A binder at this site has to cover a patch of small hydrophobic side chains on the target's helices while accommodating the acidic and basic residues around it. The target is a barstar (barnase inhibitor) domain-containing protein from Sphingomonadaceae, and the binder is a nanobody.

Target sequence: MHIISLDAQNWKTASDFYDALLGRLGAPDWHGRNIAALVDSMIVGDINQVEFPLRVDVTGVNRTNEQARDAMLSAFVALTRYGAVARITRSEASLEIGDGVSP

Starting nanobody: QVQLQESGGGLVQAGGSLRLSCAASGFTYSNYFDGWYRQAPGKEREFVAHIDDVGNAIYADSVKGRFTISRDNAKNTVYLQMNSLKPEDTAVYYCARLVWTSDGNYKYWGQGTQVTVSS

This is the structural model for those sequences.
């Protein structure tokens, strides 16, 4: 299990979420900052520099603003359509993508 | 023109139940999920529940076991069944639809419906 830990407390925008996540994924510079791009890179493809199974743990969710929190939540929920497992609380969120997860 | 319209809010005693509805119209996208959010006076809007187009649902911990999100695809309508209501559930409840395409993410909001739970 590869684990990525993100601290959301100072995120202000959707871009802050994507910067943090994509940076930890080792995503290429051309990676799109949207859900379709995340599906392509995290579910379908292997363009990122991480191994599966993968878990992303986010803390400080209650200490960030609505825009950034909504971007993270939207991405995590959308990925569950493709077999990811999400857990969401007021202060924390996690996303898990296992071996052999595919659309 | 896309639209989300909530209904079913009102006043209810603690321990009671309400069912909210959200009718979606004008949407043609195939990649989306629907959700309910709520905002109490003086607080930030918070996630309540989401459901995707095939029926997978996710709930905030504070409502698990009490609230159920469901959808009727034929009516393009999403529901929130709220049971065992508590005064802290008092809020304006918003329906939302997130759509994603190769061009980006698009979130649409309803106008909100008031739910008031009296002690």
């Amino acid at each position: 299990m590869h684990i990525i830990s993100l601290d959301a407390q100072n995120w202000k925008t959707a871009s802050d979420f994507y910067d943090a996540l994509l940076g930890r994924l080792g995503a290429p510079d051309w990676h799109g900052r949207n859900i379709a791009a995340l599906v392509d890179s995290m579910i379908v493809g292997d363009i990122n520099q991480v191994e599966f199974p993968l878990r992303v743990d986010v803390t400080g969710v209650n200490r960030t603003n609505e825009q950034a929190r909504d971007a993270m939540l939207s991405a995590f929920v959308a990925l569950t359509r493709y077999g990811a497992v999400a857990r969401i609380t007021r202060s924390e969120a996690s996303l898990e993508i296992g071996d052999g997860v595919s659309p | 023109q896309v639209q989300l319209q909530e209904s079913g809010g009102g006043l209810v005693q603690a321990g009671g139940s309400l069912r909210l509805s959200c009718a979606a119209s004008g949407f043609t996208y195939s990649n989306y999920f629907d959700g309910w959010y709520r905002q109490a006076p003086g607080k930030e809007r918070e996630f309540v529940a989401h459901i995707d187009d095939v029926g997978n649902a996710i709930y905030a911990d504070s409502v698990k076991g009490r609230f159920t999100i469901s959808r009727d695809n034929a009516k393009n309508t999403v529901y929130l069944q709220m049971n065992s209501l508590k005064p802290e559930d008092t809020a304006v409840y918003y329906c939302a639809r997130l759509v994603w395409t190769s061009d980006g993410n698009y979130k649409y909001w309803g106008q909100g419906t008031q739910v008031t739970v009296s002690s």

Every structure and binding verdict here comes from computation, with no experiment behind it. Residues are numbered sequentially along each chain, not by an antibody scheme. Each candidate is built on and compared with the template, meaning the best design so far.

The first candidate, H50W in CDR2, ranks far worse. His50 lies against the target's Leu73 and Val77, and with tryptophan there the model cannot place the nanobody reliably. A hydrophobic ring might seem a good match for those residues, but the larger indole probably lacks room.

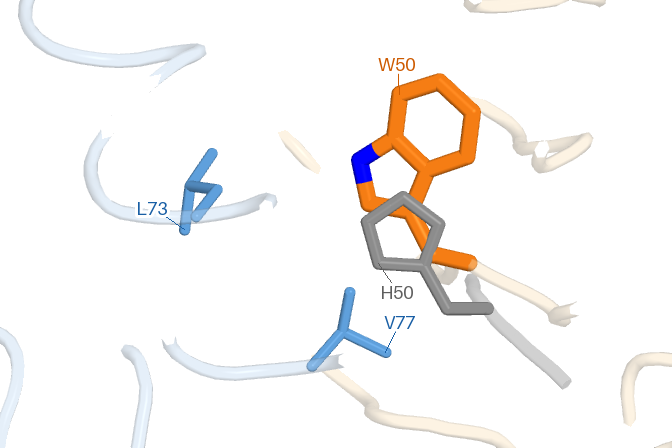
H50W beside target Leu73 and Val77, with the old side chain gray, the new one orange and target residues blue. Each close-up shows one of several predicted models, with close polar atoms joined by dashes; only those that persist from model to model count as bonds in the text.

With S30G+Y59F+K107R, computed binding drops steeply. In the template, Ser30 makes no lasting contact, Tyr59 grazes target Ile88, and Lys107 forms a salt bridge with target Asp70. The candidate has no dependable pose, and the loss cannot be assigned to any one substitution.

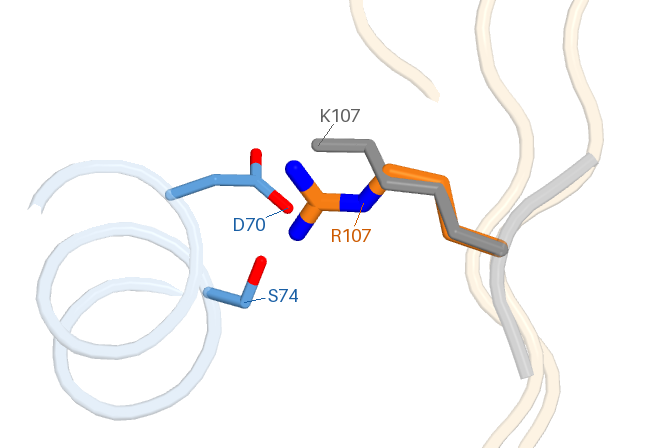
K107R near target Asp70 and Ser74, with the candidate laid onto the template's pose.

F33Y in CDR1 leaves the ranking about level, so the template stays. Phe33 covers the target's Ser74, Val77 and Ala78, while tyrosine keeps the first two and trades Ala78 for Ile35. The binder's Tyr37 also loses touch with target Leu73. Either aromatic ring seems able to cover this patch.

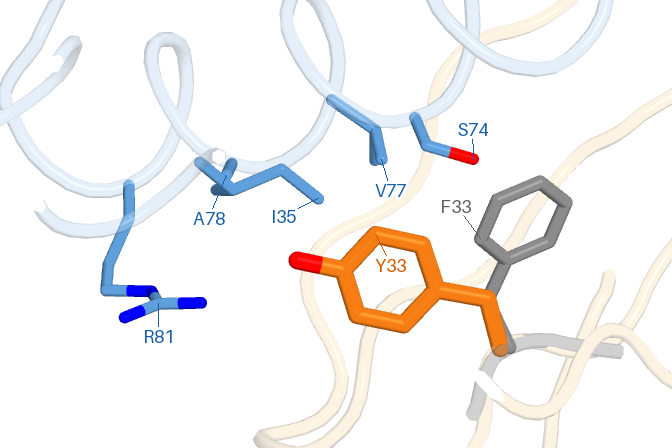
F33Y among target Ile35, Ser74, Val77, Ala78 and Arg81, with the old binder laid onto the new pose.

F33T, at the same position, makes the nanobody much less likely to bind, by the model. No convincing complex emerges. Taken with the tyrosine result, this suggests that a short, branched side chain cannot span the surface that a ring covers.

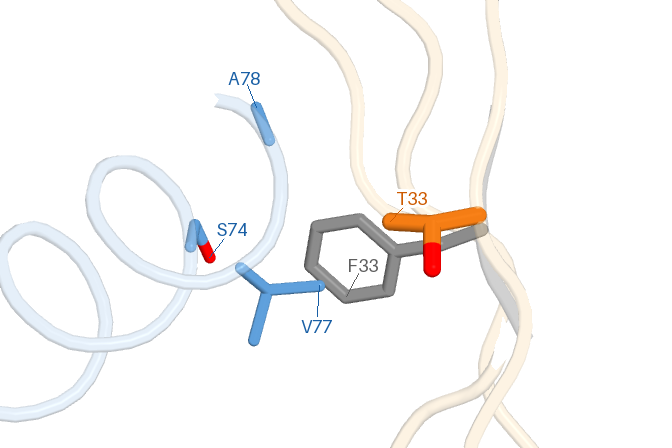
F33T with target Ser74, Val77 and Ala78.

Computed binding holds steady with S102D in CDR3, which is not kept. Serine and aspartate both just brush the target's Asn34 and Ala36, so the added charge finds no evident partner.

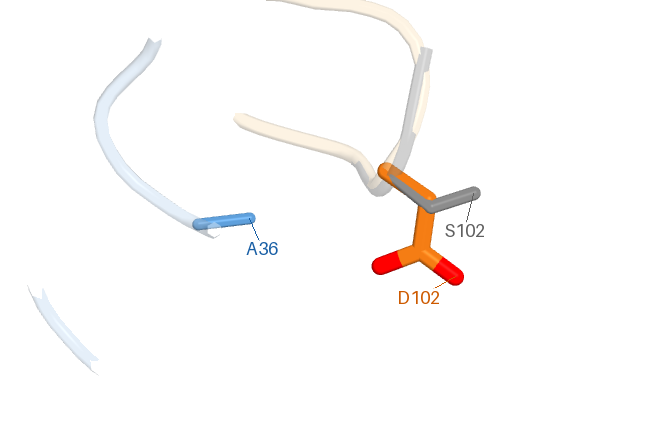
S102D next to target Ala36.

W100N, also in CDR3, ranks about the same and leaves the template in place. Trp100 rests against target Ile35, Ala78 and Tyr82, whereas asparagine holds no consistent contact. The pose shifts: among other changes, the binder's Phe33 reaches target Ile35 and its Asp52 reaches Val77, while its Glu44 loses a salt bridge to target Arg69. The rearrangement may make up for the missing indole.

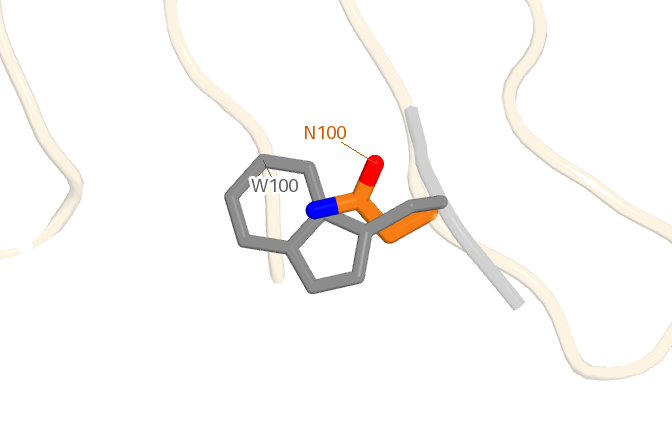
W100N with the old binder laid onto the new pose, and no target residue near enough to draw.

The modelled interface deteriorates sharply with I58V in CDR2. Ile58 contacts target Val77, and the valine version cannot be positioned with confidence. Valine is only one carbon smaller, so this hydrophobic contact may depend on isoleucine's full reach.

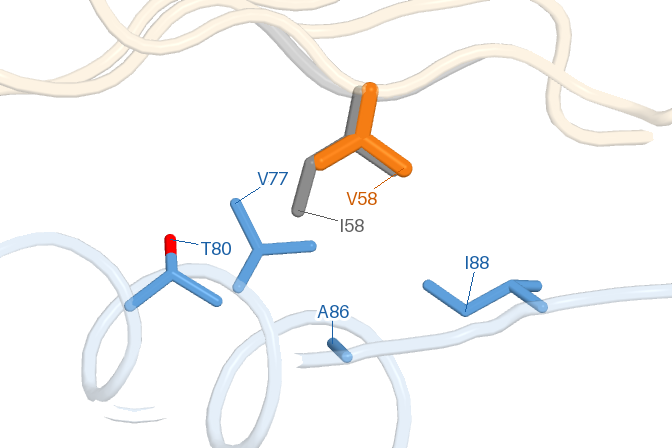
I58V laid onto the template's pose, with target Val77, Thr80, Ala86 and Ile88.

S102G ranks far worse, with no trustworthy bound arrangement. Ser102 only skims target Asn34 and Ala36, so its contacts do not explain the fall. One possibility is that glycine gives the CDR3 backbone too much freedom.

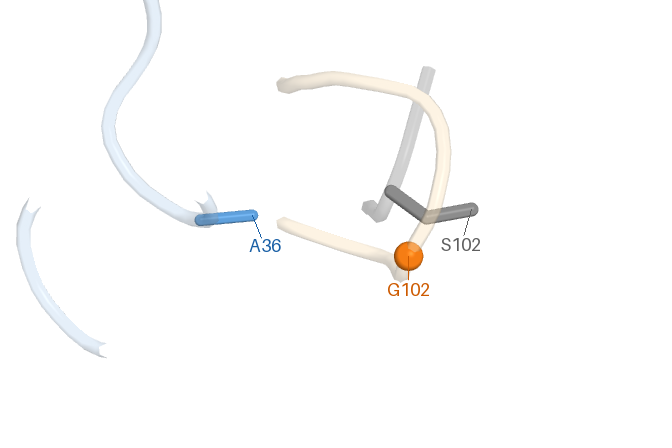
S102G next to target Ala36.

With N105D in CDR3, computed binding goes up by a large margin, and this candidate becomes the template. Asn105 sits against target Asn34 and Ile35 and hydrogen-bonds to both Tyr18 and the Ile35 backbone. Aspartate retains all of that except the Tyr18 bond. Elsewhere, binder Phe33 gains contact with target Arg81, and binder Tyr37 leaves Leu73. A charged carboxylate can accept a stronger hydrogen bond from a backbone NH than a neutral amide can, which may account for the gain.

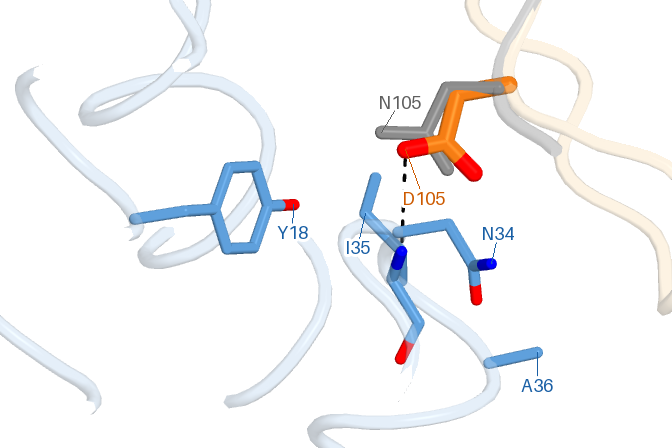
N105D with target Tyr18, Asn34, Ile35 and Ala36.

Against this template, K107H in CDR3 ranks worse. Lys107 has a salt bridge to target Asp70 and a hydrogen bond to Ser74, while histidine makes only a glancing contact with Ser74. Shorter and mostly neutral, it is probably a poor partner for the acid. The binder's Arg45 picks up a salt bridge to Asp70, apparently without making up the difference.

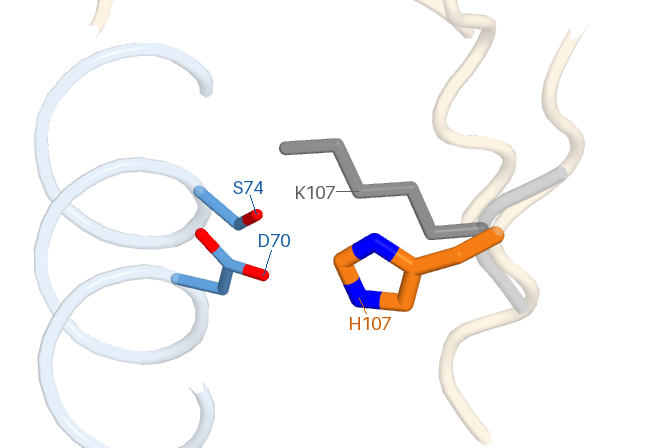
K107H with target Asp70 and Ser74.

Computed binding goes down with L98M in CDR3. Both side chains meet target Ile35 and Ser74, so the local contacts offer no clear reason. The longer, more flexible methionine may alter how the nanobody sits, since binder Phe33 trades target Arg81 for Ser74 and binder Glu46 loses its salt bridge to target Arg90.

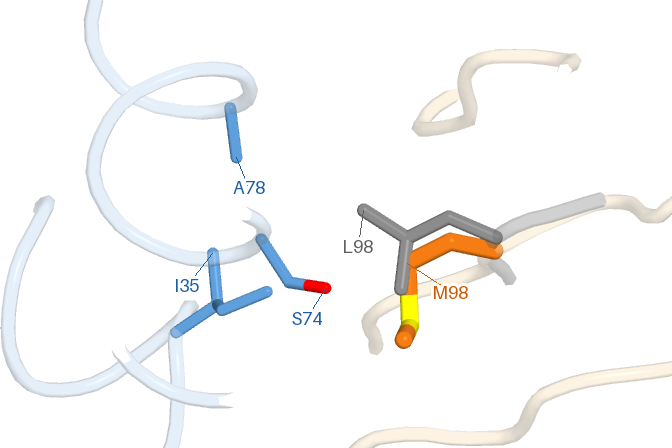
L98M with target Ile35, Ser74 and Ala78.

S102D, now on the template carrying Asp105, ranks worse. Serine lightly touches target Ala36, and aspartate lightly touches Asn34 as well, which explains little. Because the same substitution is neutral alongside Asn105, repulsion between two nearby acids in the loop is a plausible cause.

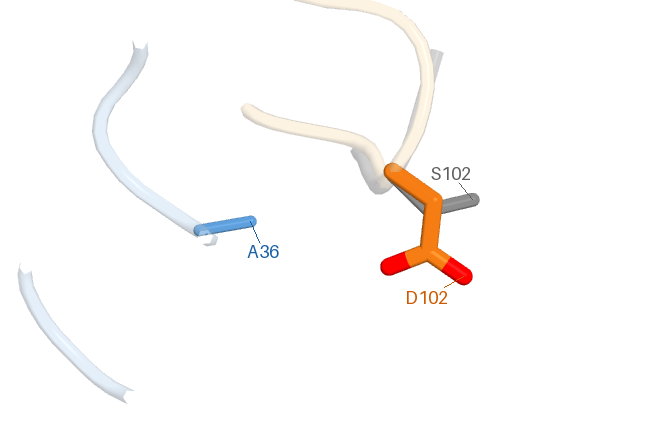
S102D in the Asp105 template, next to target Ala36.

The charge reversal D53K in CDR2 makes the nanobody less likely to bind, by the model. Asp53 forms a salt bridge with target Arg81, and lysine puts a positive charge beside that arginine instead. Exchanging attraction for repulsion is the likely cost, though other contacts change too, including loss of the bridge from binder Glu46 to target Arg90.

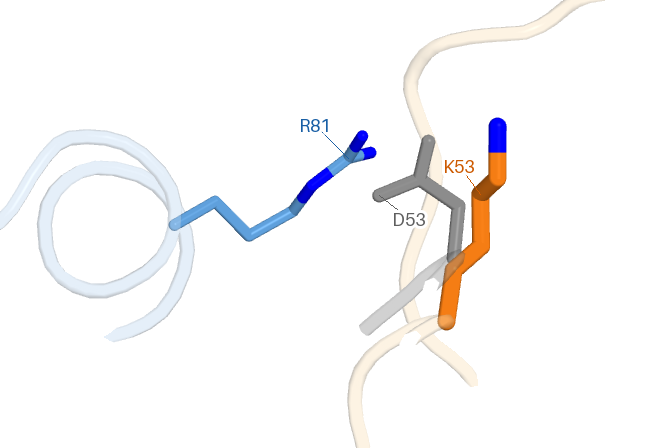
D53K beside target Arg81.

One residue away, D52T improves the modelled interface and is carried forward. Aspartate and threonine both lie against target Arg81, with no salt bridge in either case, so the contacts do not show why. Threonine may simply be easier to shield from water than a carboxylate.

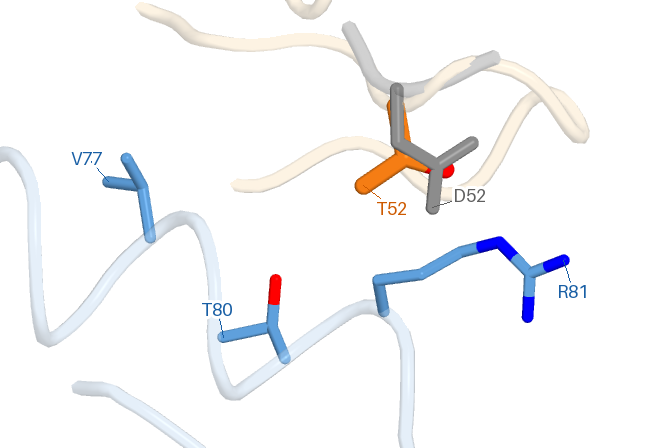
D52T with target Val77, Thr80 and Arg81.

K107R on its own leaves computed binding essentially unchanged, and the template keeps lysine. Arginine preserves the hydrogen bond to target Ser74 but gives up the salt bridge to Asp70. Among other shifts, the binder's Phe47 and His50 gain contact with target Leu73, which may compensate. That salt bridge therefore looks dispensable in this setting, and its loss may be only part of histidine's problem.

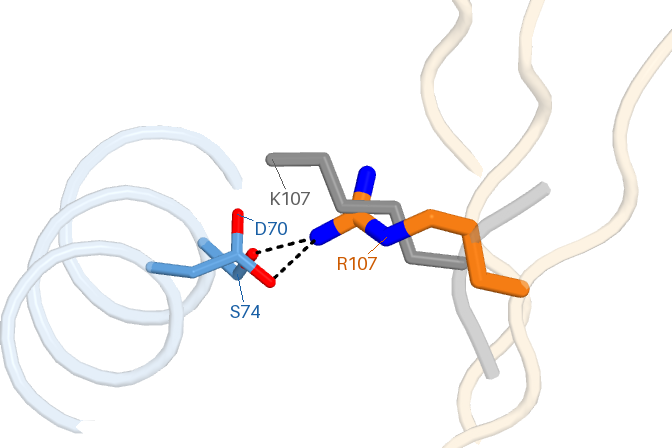
K107R with target Asp70 and Ser74.

Y32N+T52D+W100I ranks better and becomes the template. Binder position 32 has no persistent target contact as either residue, and position 52 returns to aspartate, still against target Arg81. Trp100 spreads across target Ile35, Ala36, Val39, Ala78 and Tyr82, whereas isoleucine meets only Ile35. The smaller footprint does not explain the gain, and no substitution can be credited separately, least of all one that undoes an earlier improvement.

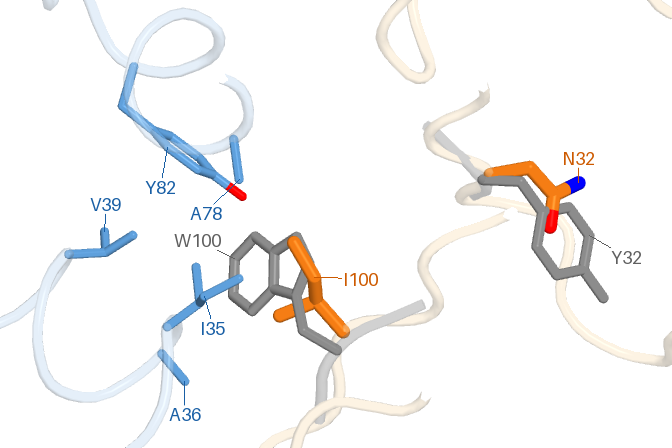
W100I and Y32N, with target Ile35, Ala36, Val39, Ala78 and Tyr82.

That candidate is the best design overall. It differs from the start by Y32N+W100I+N105D, ranks far better than it, and has a confidently predicted interface.

Final nanobody: QVQLQESGGGLVQAGGSLRLSCAASGFTYSNNFDGWYRQAPGKEREFVAHIDDVGNAIYADSVKGRFTISRDNAKNTVYLQMNSLKPEDTAVYYCARLVITSDGDYKYWGQGTQVTVSS

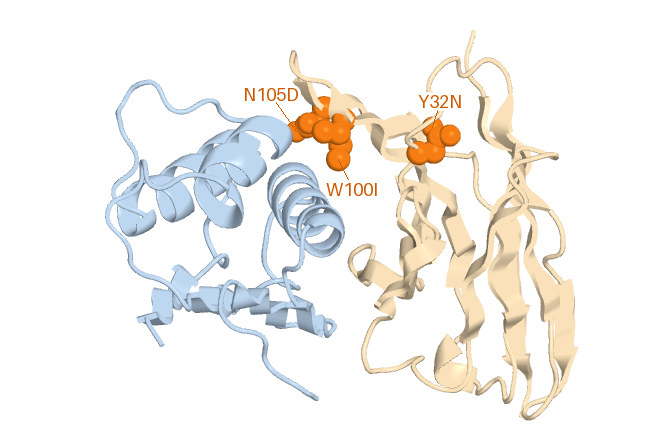
The final complex, with the target pale blue, the binder pale orange and side chains that differ from the start as orange spheres.

For this target, the predictions favor a closely fitted, largely hydrophobic centre. That means an aromatic ring at binder position 33, histidine rather than tryptophan at 50, isoleucine rather than valine at 58, and leucine rather than methionine at 98. Together these cover target Ile35 and the helix face from Ser74 to Arg81. Binder position 100 is more forgiving and does not need a large ring.

Around that centre, the predictions favor aspartate at binder position 105 against the target's Ile35 backbone, the clearest single gain. They also favor an acid at 53 facing target Arg81, and lysine or arginine at 107 reaching target Ser74. In the final model, framework Arg45 and Asp61 add salt bridges to target Glu66 and Arg87, respectively, though no candidate tests them. The binder changes to avoid, by the model, are a small side chain at 33, a positive charge at 53, histidine at 107, glycine at 102, and aspartate at 102 once Asp105 is present.